Client: How does a binder grip a surface that mixes acidic side chains, exposed hydrophobic groups and stretches of bare backbone? That is the problem on this 2Fe-2S ferredoxin.

The target sequence is: MPKVIFVVDKDGTEKIVDAPIGLSILEIAHQNDIDLEGACEGSLACATCHVILDEEFYHKLKSPSEAEEDMLDLAFGLTHTSRLGCQIIVTEDLDGIRVRLPSATRNINL

The starting minibinder, 87 residues long, is: PHYANAQLVLDKNGKLTVRVEEKAAGDPKFMRIMERLVPLFRREVESGKSPEEIERIMYEENPHIDKAKVMKLKSGTYLMLSKIRLN

The two are predicted to dock like this:
């Protein structure tokens, strides 16, 4: 069973979870109570499931589509190894992938 | 160029949530832009316009928008993702 390592808190706390092959990183996060947004329920229409990968694992993934790249431009805290968590499907070669949640956001009242 | 992103969620019950980067919440220019942008978004959603028409109006009325996407989710929630130019 592959493992995913979520880097989940402002202090860099890691959570290691079982990651069944064929599930997305977004689905795995939700099944393990990891606070990863997913407002669009896995559709490419939202950037709320933005995650940040280590270089090694980033290069194992299929390149993002133009649609994913466009949505990532609207994400918080974009980096050169950013992906949408709904677009990362677990495979055997992703065992041990480290997934960092983006920097601090908050709700404001207007 | 200096940018900050904002995400607006207006659910079917009229609850509006505005999510921003922590450091953007302290920027007075950003907050002044959002104070005009957010009520316009709510008004246009409540008027029953399509996501595409709302998106066009948001661009027309908010010159600081660099990039935006407006969509209606299956739940009836309207979502606006935006990249705001601050300079």
């Amino acid at each position: 069973m592959p493992k995913v390592i979520f880097v989940v808190d402002k202090d860099g706390t890691e959570k290691i979870v079982d990651a069944p092959i064929g599930l997305s990183i977004l689905e795995i996060a939700h099944q393990n109570d990891i606070d990863l947004e997913g407002a669009c329920e896995g559709s490419l229409a939202c950037a709320t499931c933005h995650v940040i990968l280590d270089e090694e694992f980033y290069h194992k993934l299929k390149s993002p589509s133009e649609a994913e790249e466009d949505m990532l431009d609207l994400a918080f805290g974009l980096t050169h190894t950013s992906r949408l968590g709904c677009q990362i499907i677990v495979t055997e070669d992703l065992d041990g992938i480290r997934v960092r949640l983006p920097s601090a956001t908050r709700n404001i009242n207007l | 160029p200096h940018y900050a992103n904002a995400q607006l969620v207006l659910d079917k019950n009229g609850k509006l949530t505005v999510r921003v980067e922590e450091k953007a919440a302290g920027d007075p220019k950003f907050m002044r832009i959002m104070e005009r942008l957010v009520p316009l978004f709510r008004r246009e959603v409540e008027s029953g316009k399509s996501p595409e028409e709302i998106e066009r109006i948001m661009y027309e009325e908010n010159p600081h928008i660099d990039k935006a996407k407006v969509m209606k989710l299956k739940s009836g929630t309207y979502l606006m993702l935006s990249k705001i130019r601050l300079n």

Consultant: The structures and binding effects here are model predictions, so experiments might show something different. At the start, the binder's second strand and the following loop pair with the backbone of target A104, R106 and I108. Its other strands cover target C46, L74 and F76, and basic side chains meet the target's acids.

Client: What is the expected binding outcome of Q7M+E21D in the binder?

Consultant: Probably improved binding, and both edits are carried forward. On strand 1, M7 lies against target F76, as the glutamine does. On strand 2, the shorter D21 gives up a hydrogen bond to the target's G77 backbone and most of its contact with F76. Elsewhere, binder E22 gains contact with target T105, and binder K74 a salt bridge to target E41. Those may outweigh the losses, but neither edit can be credited alone.

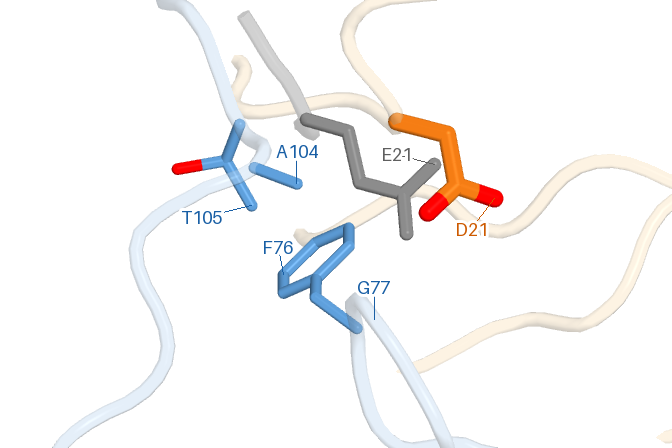
E21D near target F76, G77, A104 and T105, with the old side chain gray, the new one orange and target residues blue. The close-ups each come from a single predicted structure, whose polar contacts are dashed; a bond that most other predictions lack is treated as absent in the text.

Client: In your view, is E35R+L81Q a gain or a loss for binding?

Consultant: A large predicted gain, making this the best design so far. Position 35, on helix 1, only grazes target L110 either way. On strand 4, Q81 keeps leucine's contacts with target C46 and L74 and turns simple contact with A47 into a hydrogen bond to its backbone. An amide satisfying that backbone is a plausible explanation, though the two edits come together.

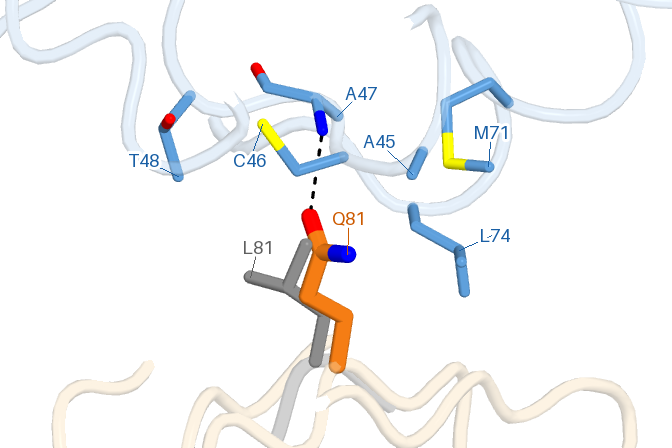
L81Q beside target C46, A47 and L74.

Client: With those four edits in place, does the R19K+Q81M mutant lose affinity for the target?

Consultant: Yes, predicted affinity is lost. On strand 2, K19 still rests on target F76 and T105, but lacks arginine's salt bridge to E37. M81 touches target C46, A47, T48 and L74 without the backbone hydrogen bond. The broader packing apparently cannot replace the polar links, and neither edit is kept.

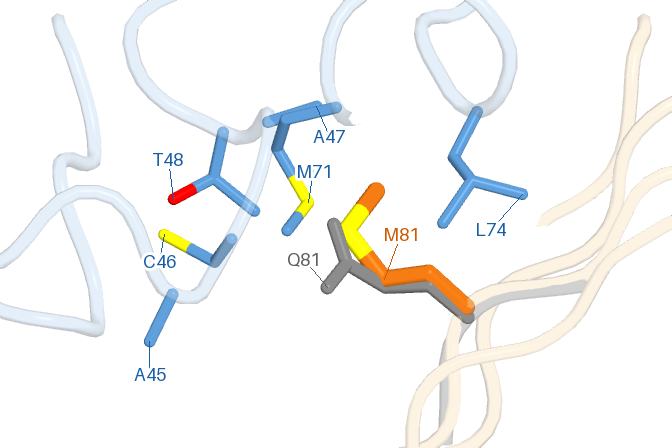
Q81M among target C46, A47, T48 and L74.

Client: What should I expect from E22R+K69H?

Consultant: Probably unchanged binding in the model, so the best design so far stands. In the loop, R22 retains the backbone pairing with target A104 and adds hydrogen bonds to the S103 and T105 backbone. On strand 3, position 69 leaves target L74 to touch target M71 and bond to the A45 backbone. The extra hydrogen bonds bring no evident benefit.

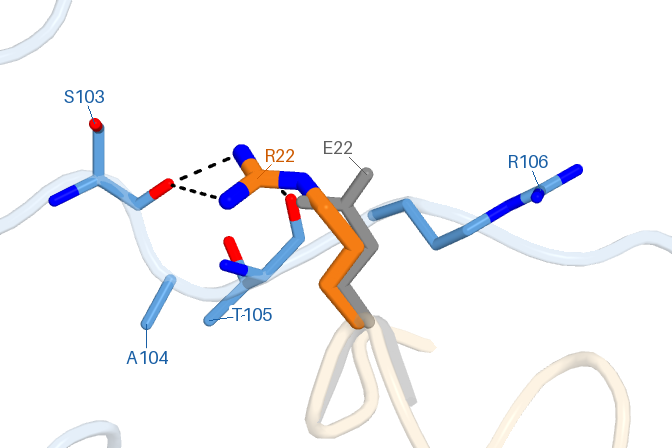
E22R alongside target S103, A104, T105 and R106.

Client: Is N5K+D21M a gain or a loss?

Consultant: Seemingly neither; the prediction is a wash, and the edits are dropped. On strand 1, K5 keeps asparagine's hydrogen bonds to the target backbone at D73 and A75, but not at L74. M21 settles against target F76 and G77, which aspartate hardly reaches, while binder E22 loses its pairing with target A104. The gains and losses may cancel.

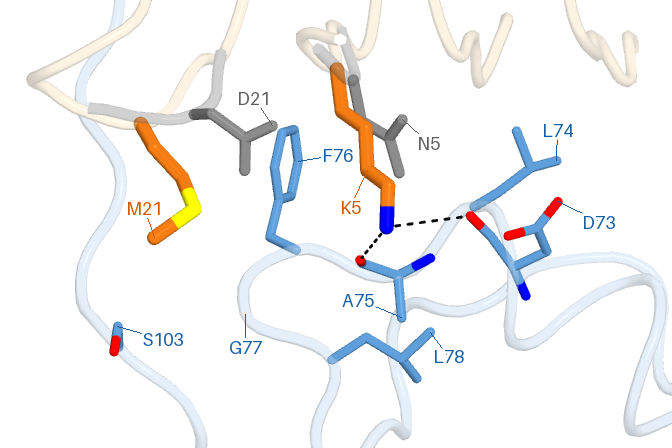
N5K+D21M with target D73, L74, A75, F76 and G77.

Client: Does R19Q+M31W lose affinity?

Consultant: Yes, modelled affinity falls sharply. Neutral Q19 touches target F76 and A104 but has no salt bridge to E37. On helix 1, W31 extends methionine's contact with target I108 to R106 and L110, while binder V18 stops packing against I108. Either the missing charge or the bulky ring could be responsible.

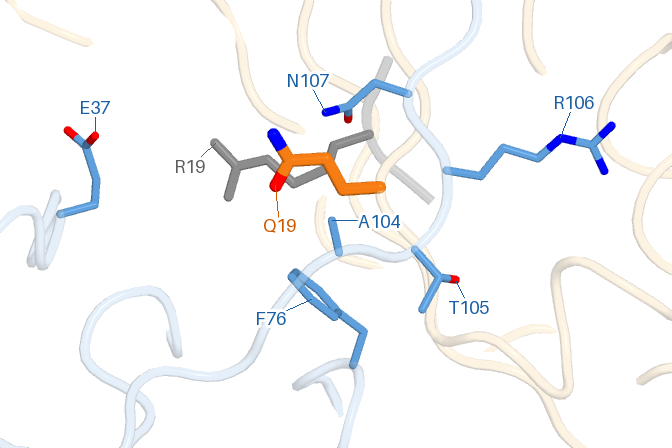
R19Q near target E37, F76, A104 and T105.

Client: What is the expected outcome of V18W+S82F?

Consultant: Probably much weaker binding. On strand 2, W18 preserves valine's backbone pairing and packing with target I108 and also reaches L110. On strand 4, F82 only brushes target L74, like serine. However, binder E22 loses its hold on target A104 and T105, and binder D66 comes close to the like-charged target D73. The large rings may shift how the binder sits.

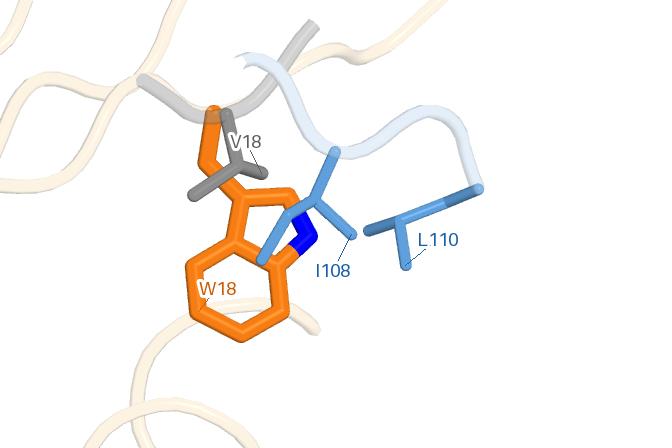
V18W beside target I108 and L110.

Client: Would you call K69W+Q81L a gain or a loss?

Consultant: A large loss, by the prediction. W69 exchanges lysine's contact with target L74 for target A45 and M71. L81 still meets target L74, but loses C46 and the hydrogen bond to A47. That fits a need for a polar group at binder position 81, although the tryptophan may contribute.

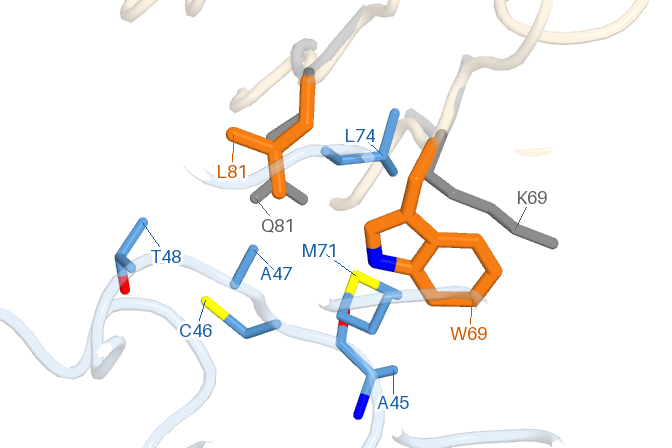
K69W+Q81L with target A45, C46, A47, M71 and L74.

Client: Does the R19N+S82W mutant give up affinity?

Consultant: Yes, a great deal of computed affinity. N19 forms a hydrogen bond to target N107 in place of arginine's contacts with E37, F76 and T105. W82 remains at the fringe of target L74. Asparagine is short and uncharged, which probably leaves it unable to do either of arginine's jobs, packing or charge pairing.

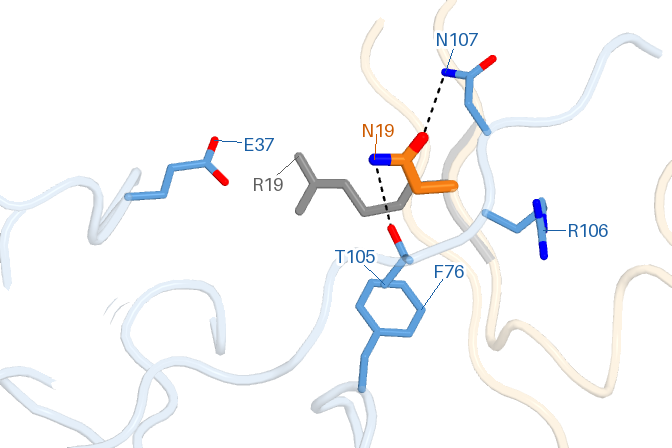
R19N near target E37, F76, T105 and N107.

Client: How is M7V+K83A expected to affect binding?

Consultant: Binding is predicted to be greatly diminished. In the best design so far, M7 spans target T48 and F76, whereas the shorter, branched valine reaches only F76. Binder N5 also stops packing against target L74. Position 83, on strand 4, has little contact with target D73 and L74 either way, though removing a positive charge near that acid might matter.

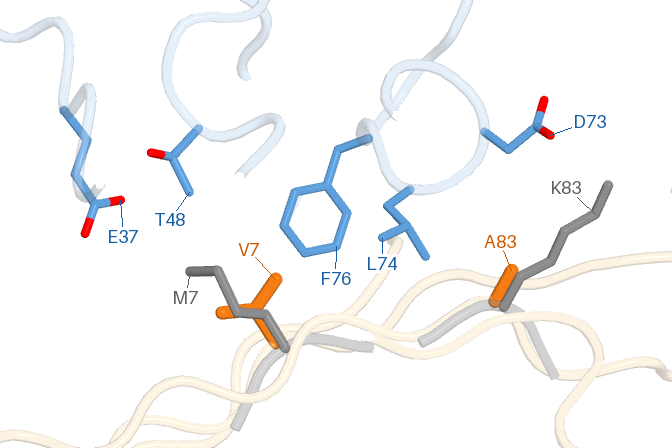
M7V+K83A with target T48, D73, L74 and F76.

Client: Is N5M+K67M a gain or a loss for binding?

Consultant: A predicted loss. M5 still lies against target L74 and F76, but cannot make asparagine's hydrogen bonds to the D73, L74 and A75 backbone. On strand 3, M67 retains only the contact with target L74, losing lysine's salt bridge to D73 and hydrogen bond to the D70 backbone. The end of this target helix seems to need polar partners as well as hydrophobic cover.

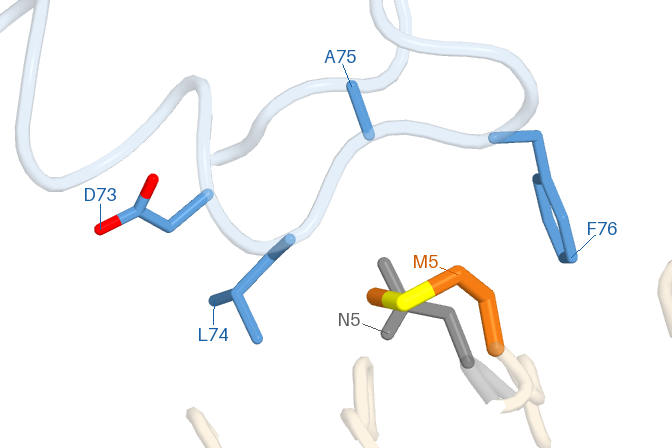
N5M beside target D73, L74, A75 and F76.

Client: Does Q81L+S82A lose affinity for the target?

Consultant: Yes, the predicted drop is large. L81 nestles against target C46, A47 and L74 but has no way to bond to the A47 backbone, and binder K69 loses contact with target L74. A82 is as marginal to the interface as serine. With such a modest companion edit, the missing glutamine amide is the likelier cause.

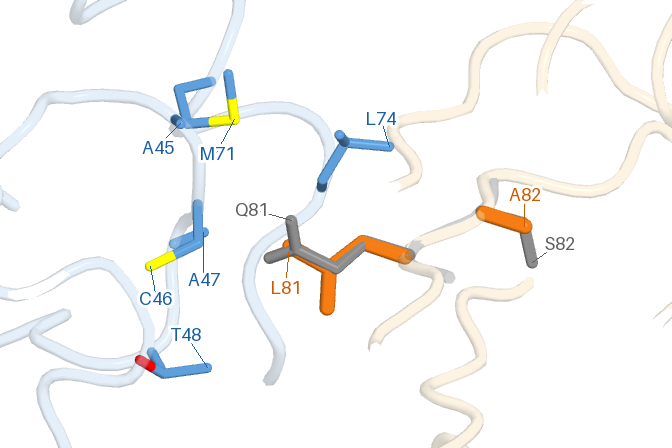
Q81L+S82A near target C46, A47 and L74.

Client: What binding outcome is expected for R19A+M34H?

Consultant: Probably far weaker binding. A19 keeps contact with target F76 but loses E37 and T105, and binder E22 comes unpaired from target A104. On helix 1, H34 gives up only a faint touch on target L110. I infer that trimming the arginine loosens this edge of the interface.

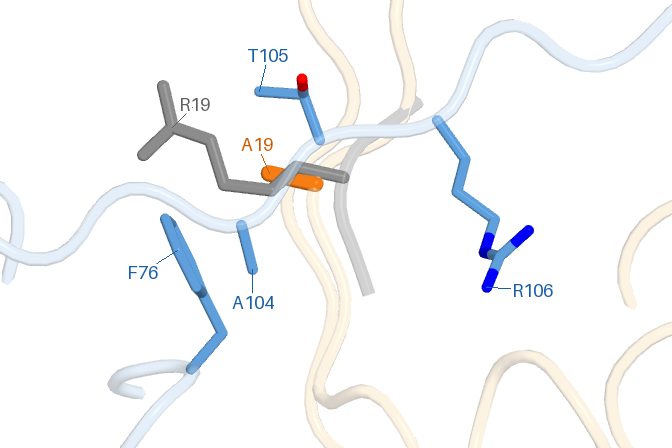
R19A near target F76, A104, T105 and R106, with the old binder laid onto the new pose.

Client: Do you see M7T+L73Y as a gain or a loss?

Consultant: Seemingly a loss, as modelled. T7, like valine, touches target F76 but not T48. On strand 3, Y73 keeps leucine's contact with target A39 and adds a hydrogen bond to E37. Meanwhile, binder M71 loses target A45, and binder K74 its salt bridge to target E41. The new bond apparently does not make up for these.

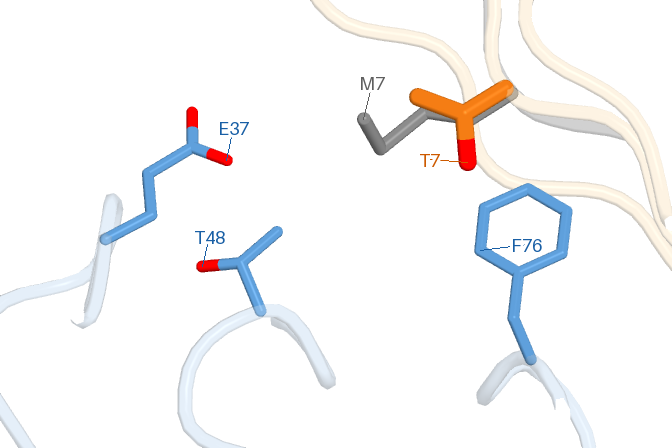
M7T beside target E37, T48 and F76.

Client: Is affinity lost with R19W+K67G?

Consultant: Yes, the prediction is far worse. The edits remove the side chains that form salt bridges to target E37 and D73, which may be why. This mutant cannot be placed reliably on the target, so its new contacts are unknown.

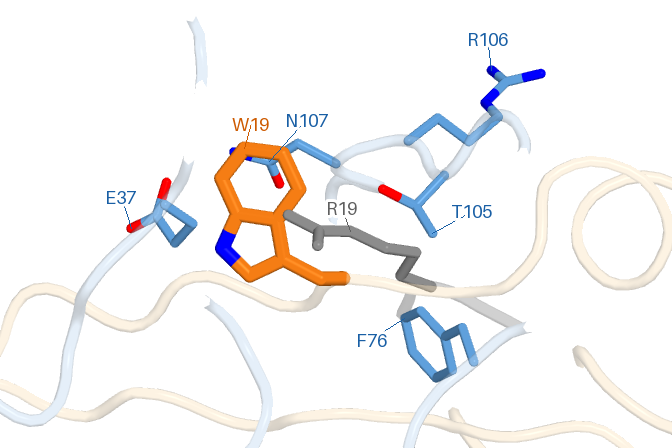
R19W with target E37, F76 and T105.

Client: What is the expected effect of H2K+R36K?

Consultant: Probably no change in binding. Binder position 2, in a loop, and position 36, on helix 1, make no lasting contact with the target before or after. Neither edit is adopted.

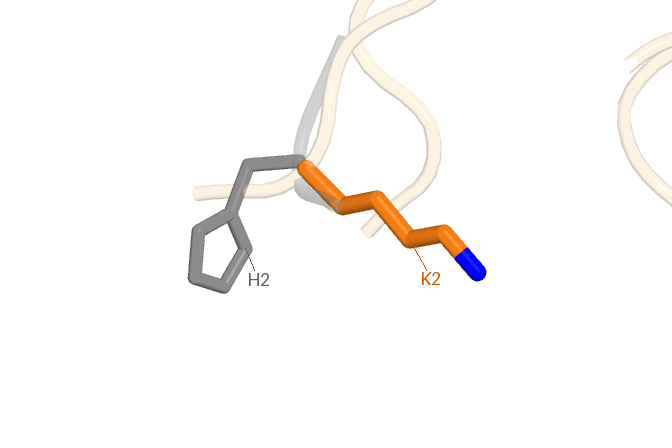
H2K, with no target residue close enough to be drawn.

Client: Does M31L+S82V come out as a gain or a loss?

Consultant: Neither; predicted binding is about level, so the edits are left behind. L31 only skims target I108 and L110, where methionine rests against I108. V82 scarcely meets target L74, and binder K67 gains a salt bridge to target D70. Lighter packing at position 31 seems tolerable in this combination.

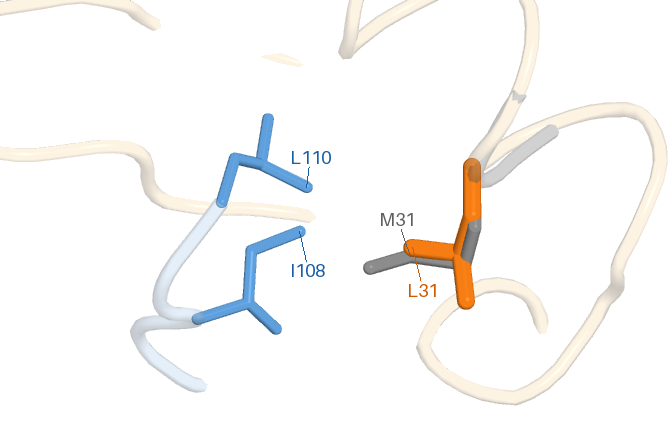
M31L near target I108 and L110.

Client: Does the K23S+S82V mutant lose affinity?

Consultant: No, computed affinity is preserved, though without a gain to carry forward. Loop position 23 has no stable target contact with either side chain, and V82 again stays at the margin of target L74. Little changes at the interface.

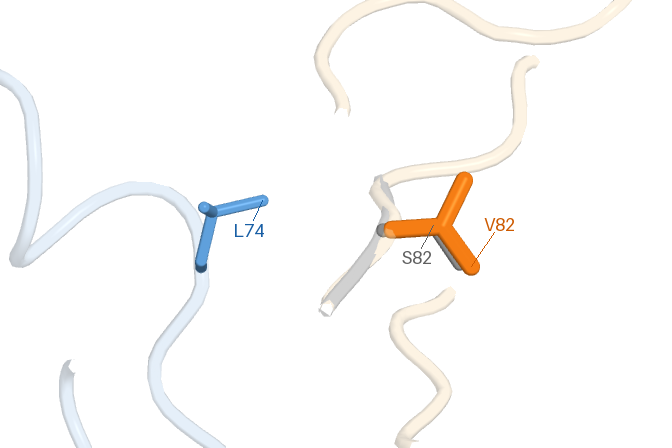
S82V beside target L74.

Client: What is the expected binding outcome of M7F+R19H?

Consultant: Probably greatly diminished binding. F7 reaches both target T48 and F76, as methionine does, though binder N5 stops packing against target L74. H19 loses the salt bridge to target E37 and makes only glancing contact with F76, R106 and N107. The contacts point more to position 19, but they do not clear the phenylalanine.

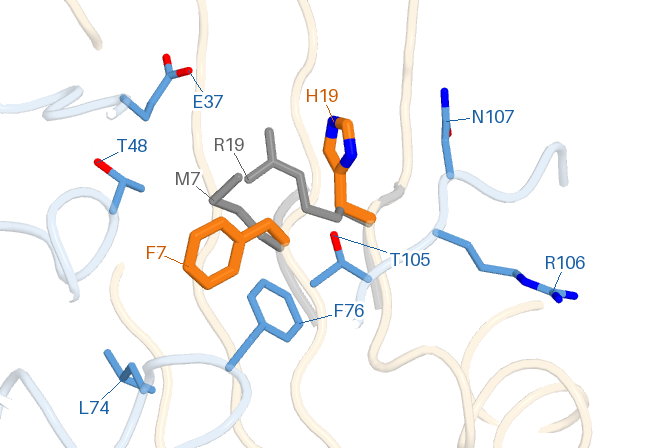
M7F+R19H with target E37, T48, F76, R106 and N107.

Client: Which design is best overall?

Consultant: The one carrying Q7M+E21D+E35R+L81Q. It is predicted to bind far better than the starting design, and its interface is modelled with confidence.

Its sequence is: PHYANAMLVLDKNGKLTVRVDEKAAGDPKFMRIMRRLVPLFRREVESGKSPEEIERIMYEENPHIDKAKVMKLKSGTYLMQSKIRLN

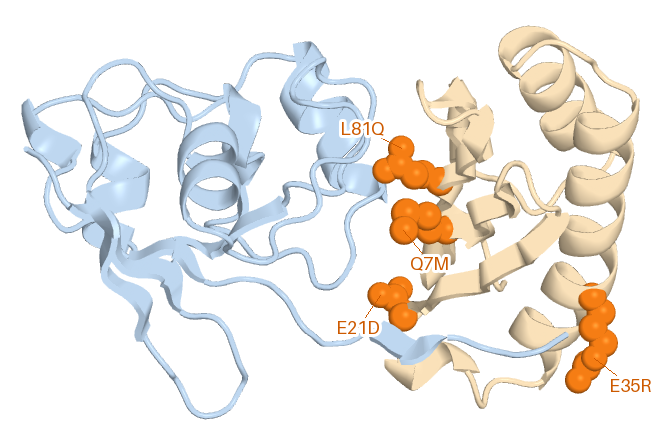
The whole final complex, with the target pale blue, the binder pale orange and the side chains that differ from the start as orange spheres.

Client: So what does this target want from a binder?

Consultant: The predictions favor a paired strand supported by side chains that both pack and make polar bonds. Binder V18, V20 and E22 pair with the backbone of target I108, R106 and A104, while binder M31 and V38 cover target I108 and L110.

They favor arginine at 19, which lies across target F76 and T105 and reaches E37. Every mutant replacing it fares worse, even with lysine, although each carries a second edit. The same holds for glutamine at 81, which packs against target C46 and L74 while bonding to the A47 backbone. Methionine at 7 has the length to span target T48 and F76. Position 5 suits a hydrogen-bond donor for the target backbone around D73 to A75, and lysines at 67 and 74 answer target D73 and E41.

The predictions argue against replacing those polar contacts with purely hydrophobic ones, and against short, branched residues at 7. Large aromatic rings at 18, 31, 69 or 82 appear only in mutants that fare far worse, so more bulk is no dependable route to better predicted binding.